# Designing a minibinder against a putative Tatumella T6SS immunity protein

The target is a putative T6SS immunity periplasmic lipoprotein from Tatumella.

Target sequence: MKIYLLAALALLTGCCGRSGNVPETRQAVTVLQGNGPCITYAASPGDILLSAEFIRESGKGDNFYKSLISSRPVIKKGECLPVFGFHFEPAEQYNAYYLISNLNHPRKLILKSVFTLPGDHFGPAGVGP

Starting binder: QPRYSFFQLFQLFMRNGGFDEEVFGANLSPEQQKDFLQLALETFPPEQARRARELYERRKAKQ

Here is the predicted structure of the unmutated complex.
């Protein structure tokens, strides 16, 4: 009887429904430049920027959020990620998030950088407390 | 005051497949809610993108 072959095929084809592939979070490198942070990562060819967010760890002040869905700037390896003229307070710790997609591959990436600009305090970017 | 930032919610949604519309509305401005949906449609797997659309529509209906 051929019913068992049909049942076996149905079982094989019935294997679906998963949580899906989520973008991984990767730490970016931040170095200081004269008037602000330079946030970089190992960009792949075709990487584009979809959005950015800056959050002060103290919770004081407003979060900065920028959508780039319409412009989708291409990010080149070694290029500092844009900070959009945002004023980072010296001696305050920030989290920066960037959502990265790719024009050629179904790769999504969330970059995270933790940094503090110089004041009297501390500590290089990418090293969290 | 919001308890979660945009990217914290974005990552939470991706990992858990959803959250309450009250969390969505309490933490994101209406403009950020539109961006969340648009980015989810581009970024999430199809099932989670559909759930993000449903969340957005439920929240929009309450405005």
């Amino acid at each position: 009887m051929k019913i068992y072959l049909l049942a076996a095929l149905a079982l094989l084809t019935g294997c679906c429904g998963r949580s899906g592939n989520v973008p991984e979070t990767r730490q970016a490198v931040t170095v200081l430049q004269g008037n602000g942070p330079c946030i970089t990562y190992a960009a792949s060819p075709g990487d584009i920027l979809l959005s950015a967010e800056f959050i002060r760890e103290s919770g004081k002040g407003d979060n900065f959020y920028k959508s780039l869905i319409s412009s989708r700037p291409v990010i080149k390896k070694g290029e500092c990620l844009p900070v959009f003229g945002f004023h980072f307070e010296p001696a305050e710790q920030y989290n920066a998030y960037y959502l990265i997609s790719n024009l050629n591959h179904p790769r999504k990436l969330i970059l995270k950088s933790v940094f503090t600009l110089p004041g009297d305090h501390f500590g290089p970017a990418g090293v969290g407390p | 005051q919001p308890r979660y930032s945009f990217f914290q919610l974005f990552q939470l949604f991706m990992r858990n497949g959803g959250f309450d519309e009250e969390v969505f509305g309490a933490n994101l401005s209406p403009e950020q809610q539109k961006d969340f949906l648009q980015l989810a449609l581009e970024t999430f797997p199809p099932e989670q993108a559909r759930r993000a659309r449903e969340l957005y529509e439920r929240r929009k209906a309450k405005q």

All structures and binding effects described here are computed, and none has been checked by experiment.

## Candidate 1: F7W + E42F

The binder's F7, in helix 1, rests against target Y97, Y98, L99 and I110, while its backbone hydrogen-bonds to target E53. In helix 3, binder E42 forms a salt bridge with target R72.

The pair is predicted to bind much worse, and the starting design remains the incumbent, the best design so far. No reliable bound arrangement emerges. Tryptophan may be too bulky and phenylalanine cannot form a salt bridge, but either substitution could be responsible.

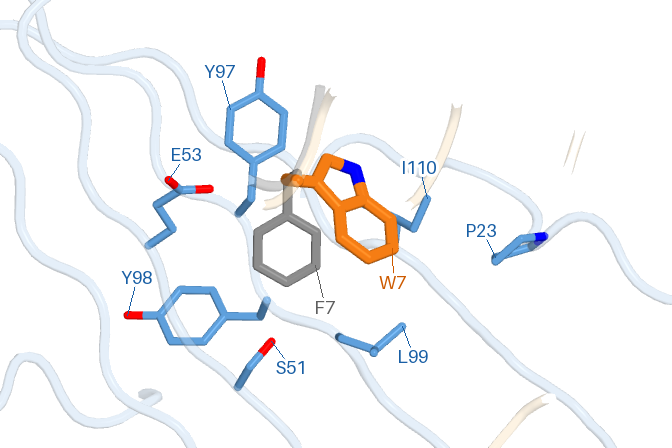
F7W near target E53, Y97, L99 and I110, with the old side chain in gray, the new one in orange and target residues in blue. Dashes in these pictures mark polar contacts in a single prediction; a bond that most other predictions lack is treated as absent in the text.

## Candidate 2: S5G

Binder S5, in the loop before helix 1, hydrogen-bonds to target E53 and lies against target I55.

Glycine here is predicted to bind far more tightly, so S5G joins the incumbent. G5 only grazes those two residues, while binder P45 picks up target N21. The contacts hardly explain so large a gain. Perhaps glycine's flexibility lets the neighboring helix settle more comfortably.

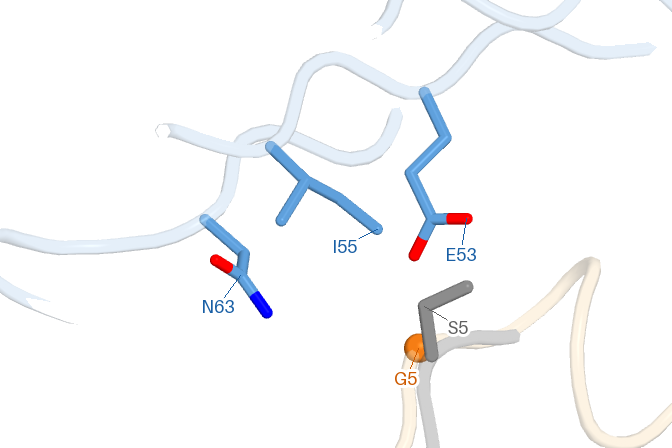
S5G beside target E53, I55 and N63.

## Candidate 3: T43S

In the incumbent, T43 of helix 3 sits against target P23 and K108.

Serine is computed to be favorable and is carried forward. S43 only brushes K108, and binder P45 loses its contact with target N21. Serine keeps threonine's hydroxyl but lacks its methyl group, so the benefit may come from easing a cramped spot.

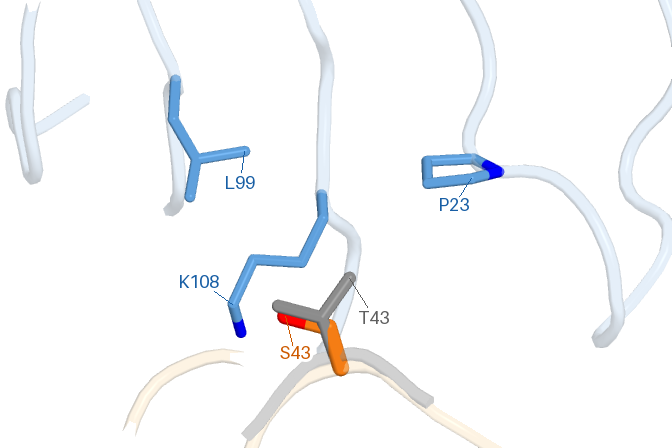
T43S among target P23, L99 and K108.

## Candidate 4: Q11F + P46E

Binder Q11, in helix 1, hydrogen-bonds to target T25 and touches target I110. Binder P46, in helix 4, has no lasting contact with the target.

This candidate is predicted to bind better, and both substitutions enter the incumbent. F11 gives up the hydrogen bond but stays on I110. E46 makes a backbone-to-backbone hydrogen bond with target R18, and binder E31 now meets target S67. An aromatic ring suits a nonpolar neighbor like isoleucine, and replacing proline frees a backbone NH, but their contributions cannot be separated.

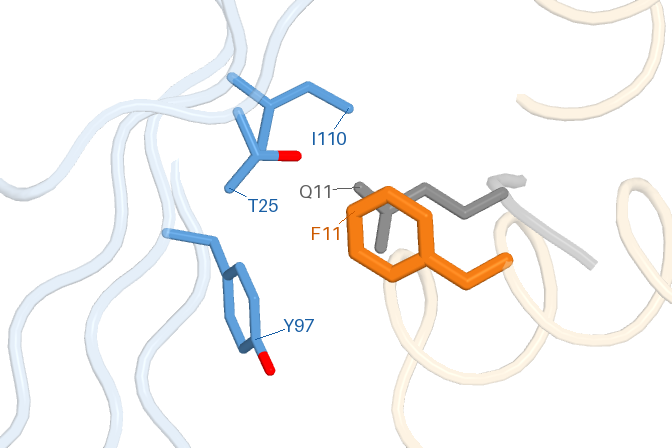
Q11F near target T25, Y97 and I110.

## Candidate 5: Q48A

The binder's Q48 lies in helix 4 and makes no persistent target contact.

With alanine, the design is predicted to bind more weakly, and the incumbent stays. A48 is also out of contact. Elsewhere, binder F11 gains target Y97 and binder P45 loses target G20, changes that offer no clear explanation.

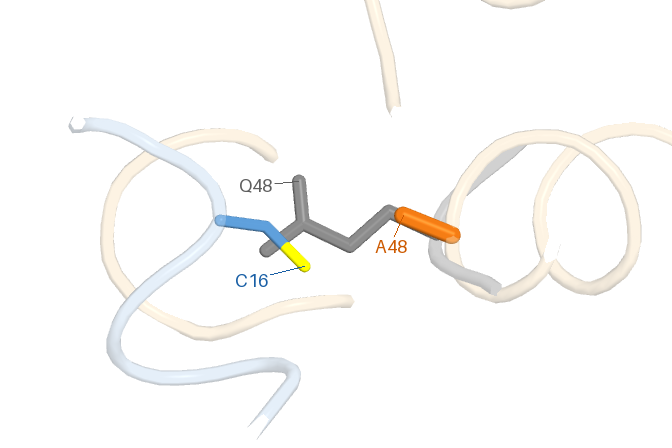
Q48A near target C16, with the old binder overlaid on the new pose.

## Candidate 6: Q8E

Q8, in the binder's first helix, makes only glancing contact with target I55 and Y97.

Predicted binding is essentially unchanged, so Q8 stays. Glutamate skims the same residues, suggesting that this position is too peripheral for the added charge to matter.

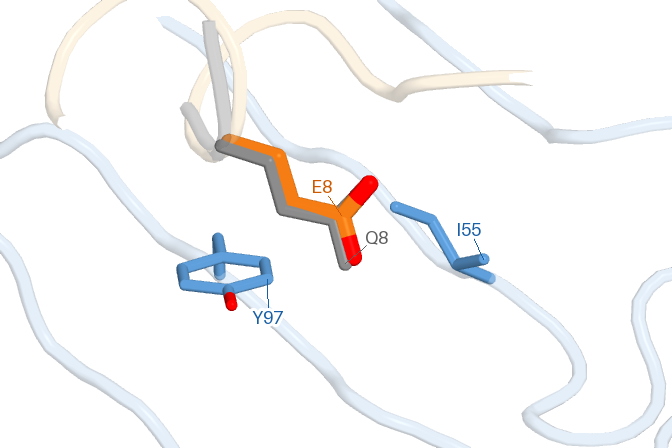
Q8E beside target I55 and Y97.

## Candidate 7: S43M

The backbone of the incumbent's S43 hydrogen-bonds to the backbone of target N21 and V22.

Methionine is computed to be unfavorable and is dropped. M43 reaches target P23, L99 and K108, with a backbone hydrogen bond to K108, but the binder shifts and the bonds to N21 and V22 disappear. Since serine outperforms both threonine and methionine, a small side chain probably lets this backbone nestle against the target loop.

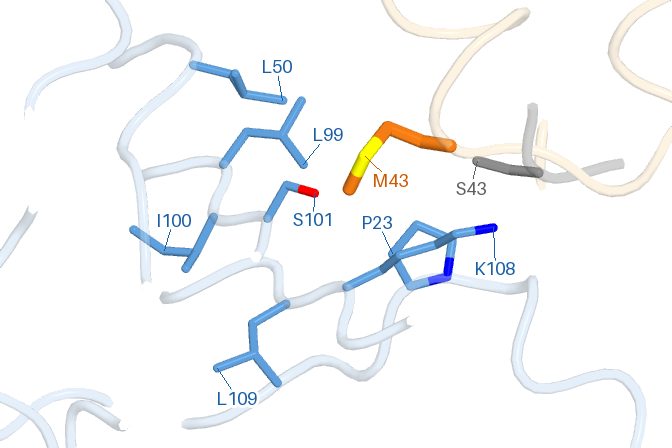
S43M among target P23, L50, L99 and K108.

## Candidate 8: F10M

Binder F10, in helix 1, leans on target P23 and I110.

The candidate is predicted to bind about as well as the incumbent, which keeps F10. M10 holds I110 but loses P23, while binder F11 gains target Y97. A flexible nonpolar side chain seems an adequate stand-in for the ring.

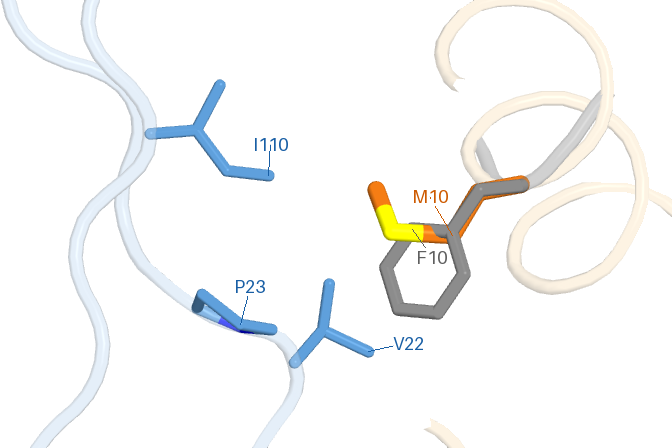
F10M near target V22, P23 and I110.

## Candidate 9: L41S

L41, in the binder's helix 3, hydrogen-bonds through its backbone to target R18.

Serine is computed to be neutral and is not adopted. S41 has only slight contact with R18, so neither that bond nor the leucine side chain appears essential.

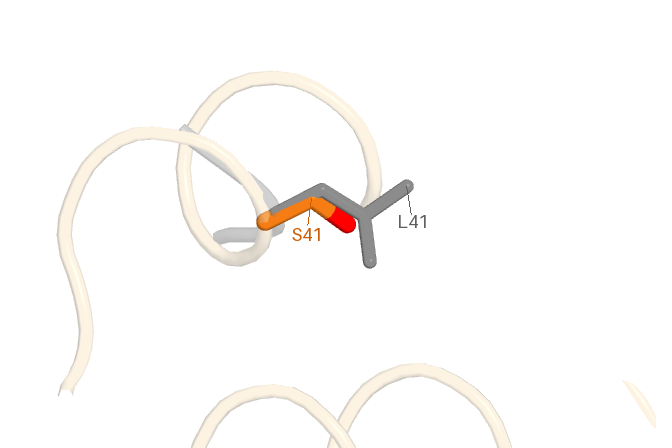
L41S, with no target residue close enough to draw.

## Candidate 10: D35T

Binder D35, in helix 3, hydrogen-bonds to target Y65 and S67 and rests against Y65 and I69.

Threonine is predicted to bind far more weakly, and D35 stays. T35 loses both hydrogen bonds and scarcely reaches Y65. Binder F10, E31 and L39 also lose contacts, with target P23, S67 and L99 respectively. The short, branched side chain probably cannot reach the two hydroxyls that aspartate engages.

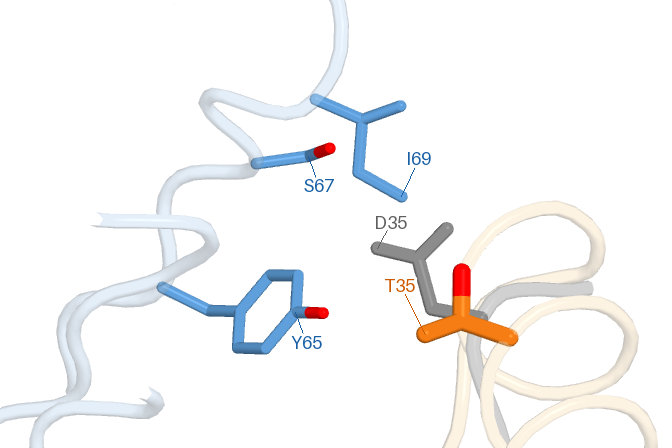
D35T facing target Y65, S67 and I69.

## Candidate 11: D35N

This substitution puts an amide in place of the binder carboxylate that bonds to target Y65 and S67.

Predicted binding holds steady, leaving the incumbent in place. N35 preserves both hydrogen bonds, though it packs less closely and binder E31 leaves S67. Asparagine has nearly aspartate's shape, so hydrogen-bond geometry seems to matter more here than charge.

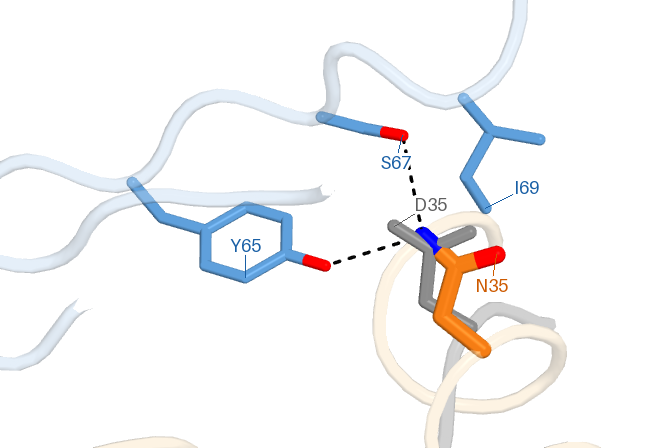
D35N facing target Y65, S67 and I69.

## Candidate 12: E42D + A49V

In the incumbent, E42 forms a salt bridge with target K108, and A49 of helix 4 lightly touches target R18.

Together the substitutions are computed to be strongly unfavorable, and neither is kept. D42 retains the salt bridge, V49 has no stable contact, and binder P45 loses target G20. The shorter acid might strain the fit, or branched valine might unsettle its helix, but the contacts do not identify a cause.

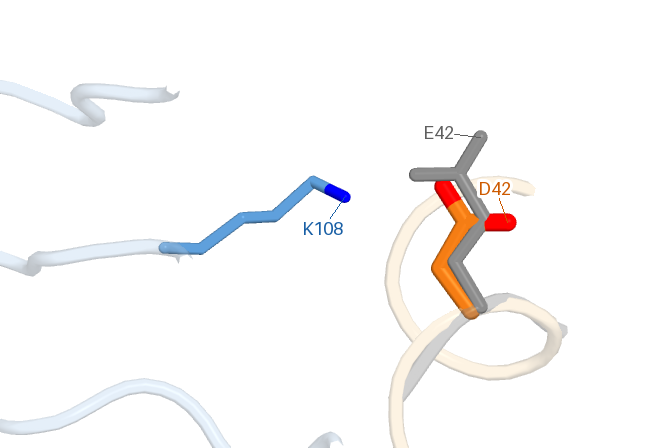
E42D beside target K108.

## Candidate 13: E46A

Binder E46 meets the target through a backbone-to-backbone hydrogen bond with R18.

Alanine makes no appreciable difference to predicted binding, so E46 remains. A46 drops out of steady contact, and binder P45 loses target G20. Candidate 4's gain therefore probably owes more to F11, or to removing proline, than to glutamate itself.

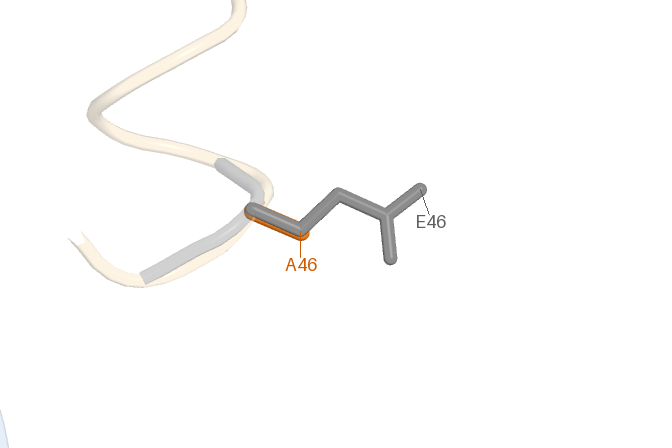
E46A with the old binder overlaid on the new pose and no target residue close enough to draw.

## Candidate 14: Q32V

The binder's Q32, in helix 3, lies against target Y65.

Valine is predicted to bind comparably, and the incumbent stands. V32 still touches Y65, although binder E31 loses target S67. Simple contact with the ring apparently suffices, with no need for an amide.

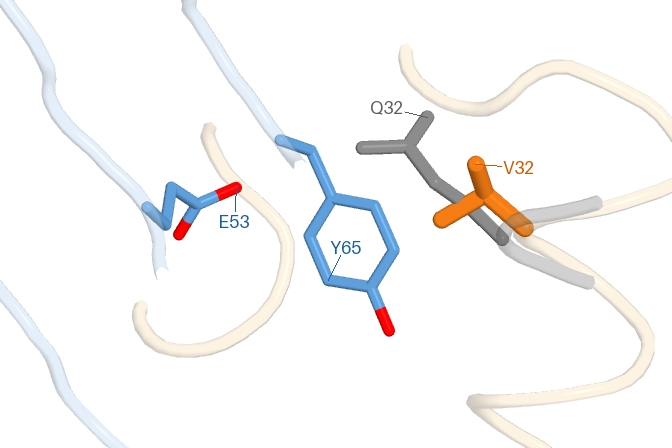
Q32V near target E53 and Y65.

## Candidate 15: F7M + L41Y

The incumbent's F7 contacts target E53, Y97, L99 and I110, with a backbone hydrogen bond to E53. Its L41 bonds through the backbone to target R18.

This combination is predicted to bind much more weakly and is set aside. M7 keeps the E53 bond and spreads onto target S51, A52 and Y98, but leaves I110. Y41 has no lasting contact, and the binder shifts. Serine's tolerance at 41 casts suspicion on losing the F7 ring, though bulky tyrosine could cause trouble of its own.

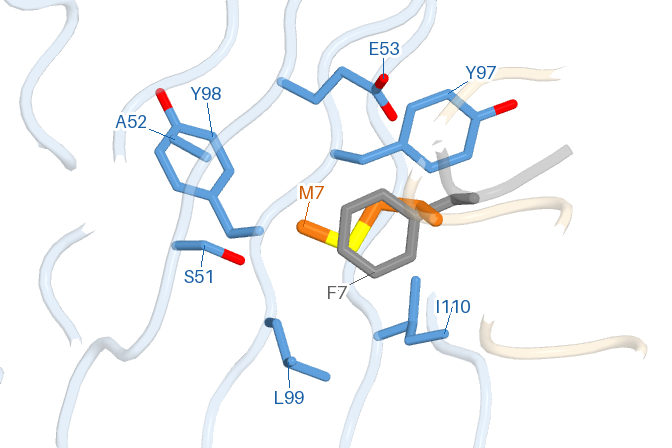
F7M among target S51, E53, Y97, L99 and I110.

## Candidate 16: Q1R

At the binder's N-terminus, Q1 just grazes target G59 and G61.

The computed effect is negligible, and Q1 is retained. R1 finds no steady partner, while binder P45 gains target S19. This end of the chain likely contributes little.

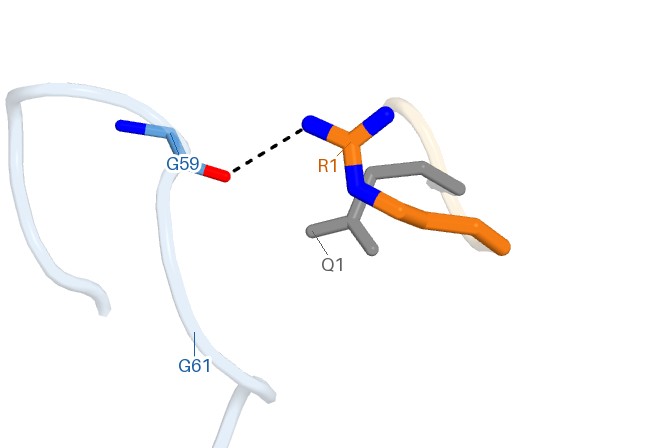
Q1R near target G59 and G61.

## Candidate 17: E31Q

Binder E31, in helix 3, touches target S67.

Glutamine is predicted to bind no better or worse, so the incumbent is unchanged. Q31 makes the same contact, which evidently needs no negative charge.

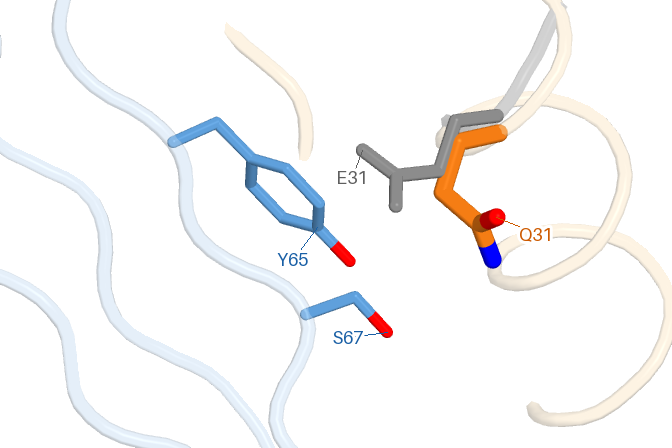
E31Q near target Y65 and S67.

## Candidate 18: E42Q

The binder's E42 pairs its negative charge with target K108.

The swap is computed to be about neutral, and E42 stays. Q42 replaces the salt bridge with a hydrogen bond to the same lysine. A polar group with glutamate's reach seems sufficient.

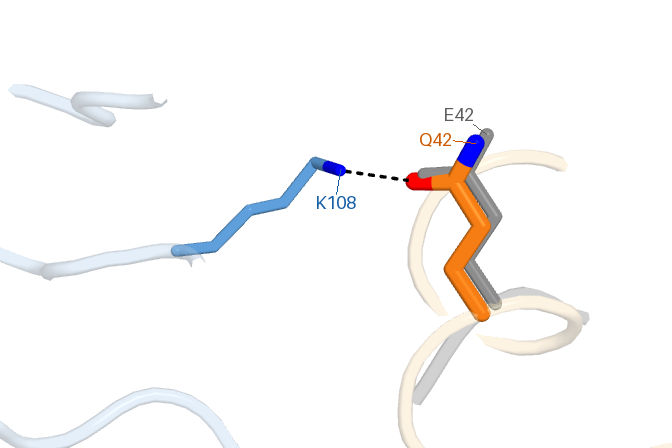
E42Q beside target K108.

## Candidate 19: F6I + D35Q

Binder F6, in helix 1, rests on target Y65 and hydrogen-bonds through its backbone to target E53. Binder D35 bonds to target Y65 and S67.

The pair is predicted to bind far worse and is not carried forward. I6 keeps both of its partners, but Q35 merely lies against Y65 without either hydrogen bond. The binder shifts, and its Q32 loses Y65. Glutamine may be too long for a site that accepts aspartate and asparagine, although losing the F6 ring could also contribute.

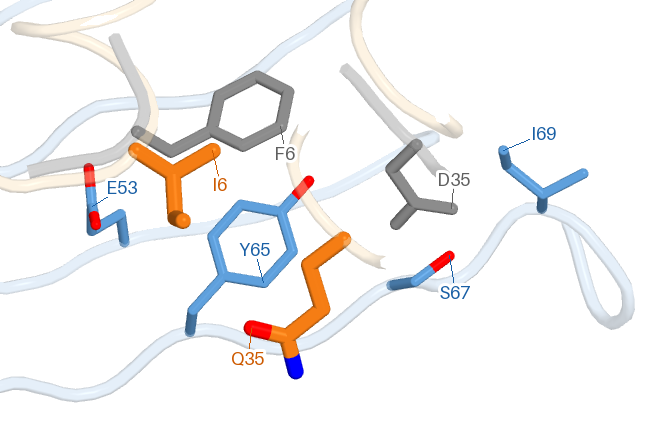
F6I + D35Q near target E53, Y65, S67 and I69.

## What this target wants from a binder

The best design overall is candidate 4, which carries S5G + Q11F + T43S + P46E. It has a confidently modeled interface and is predicted to bind far more tightly than the starting binder.

Final binder: QPRYGFFQLFFLFMRNGGFDEEVFGANLSPEQQKDFLQLALESFPEEQARRARELYERRKAKQ

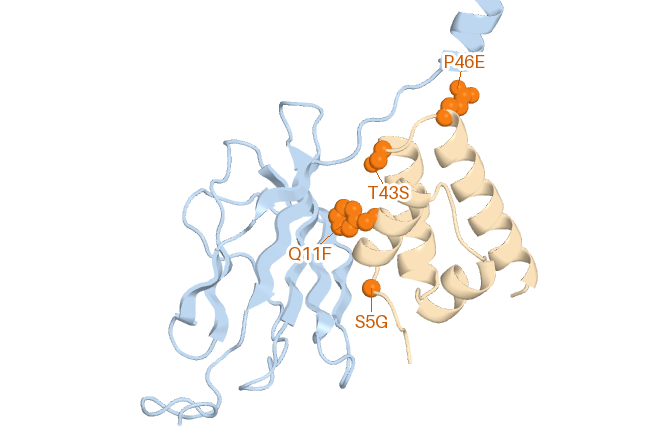
The final complex, with the target in pale blue, the binder in pale orange and side chains that differ from the start as orange spheres.

The predictions favor a nonpolar face on helix 1. Binder F7, F10 and F11 cover the patch formed by target P23, Y97, L99 and I110, while F6 rests on target Y65 and the backbones of F6 and F7 bond to target E53. Methionine is tolerated at 10. Phenylalanine is the safest choice at 6 and 7, though replacements there were tried only in pairs.

On helix 3, where L39 lies against target L99 and K108, the models favor aspartate or asparagine at 35 to engage target Y65 and S67, and glutamate or glutamine at 42 for K108. Small residues do best at two positions: glycine at 5, and serine at 43 beside target N21 and V22. Binder positions 1, 8, 31, 32, 41 and 46 each accept the single substitution tried.

The predictions argue against threonine at 35, extra bulk at 43 and alanine at 48, as well as the four unfavorable pairs, whose individual effects remain unresolved.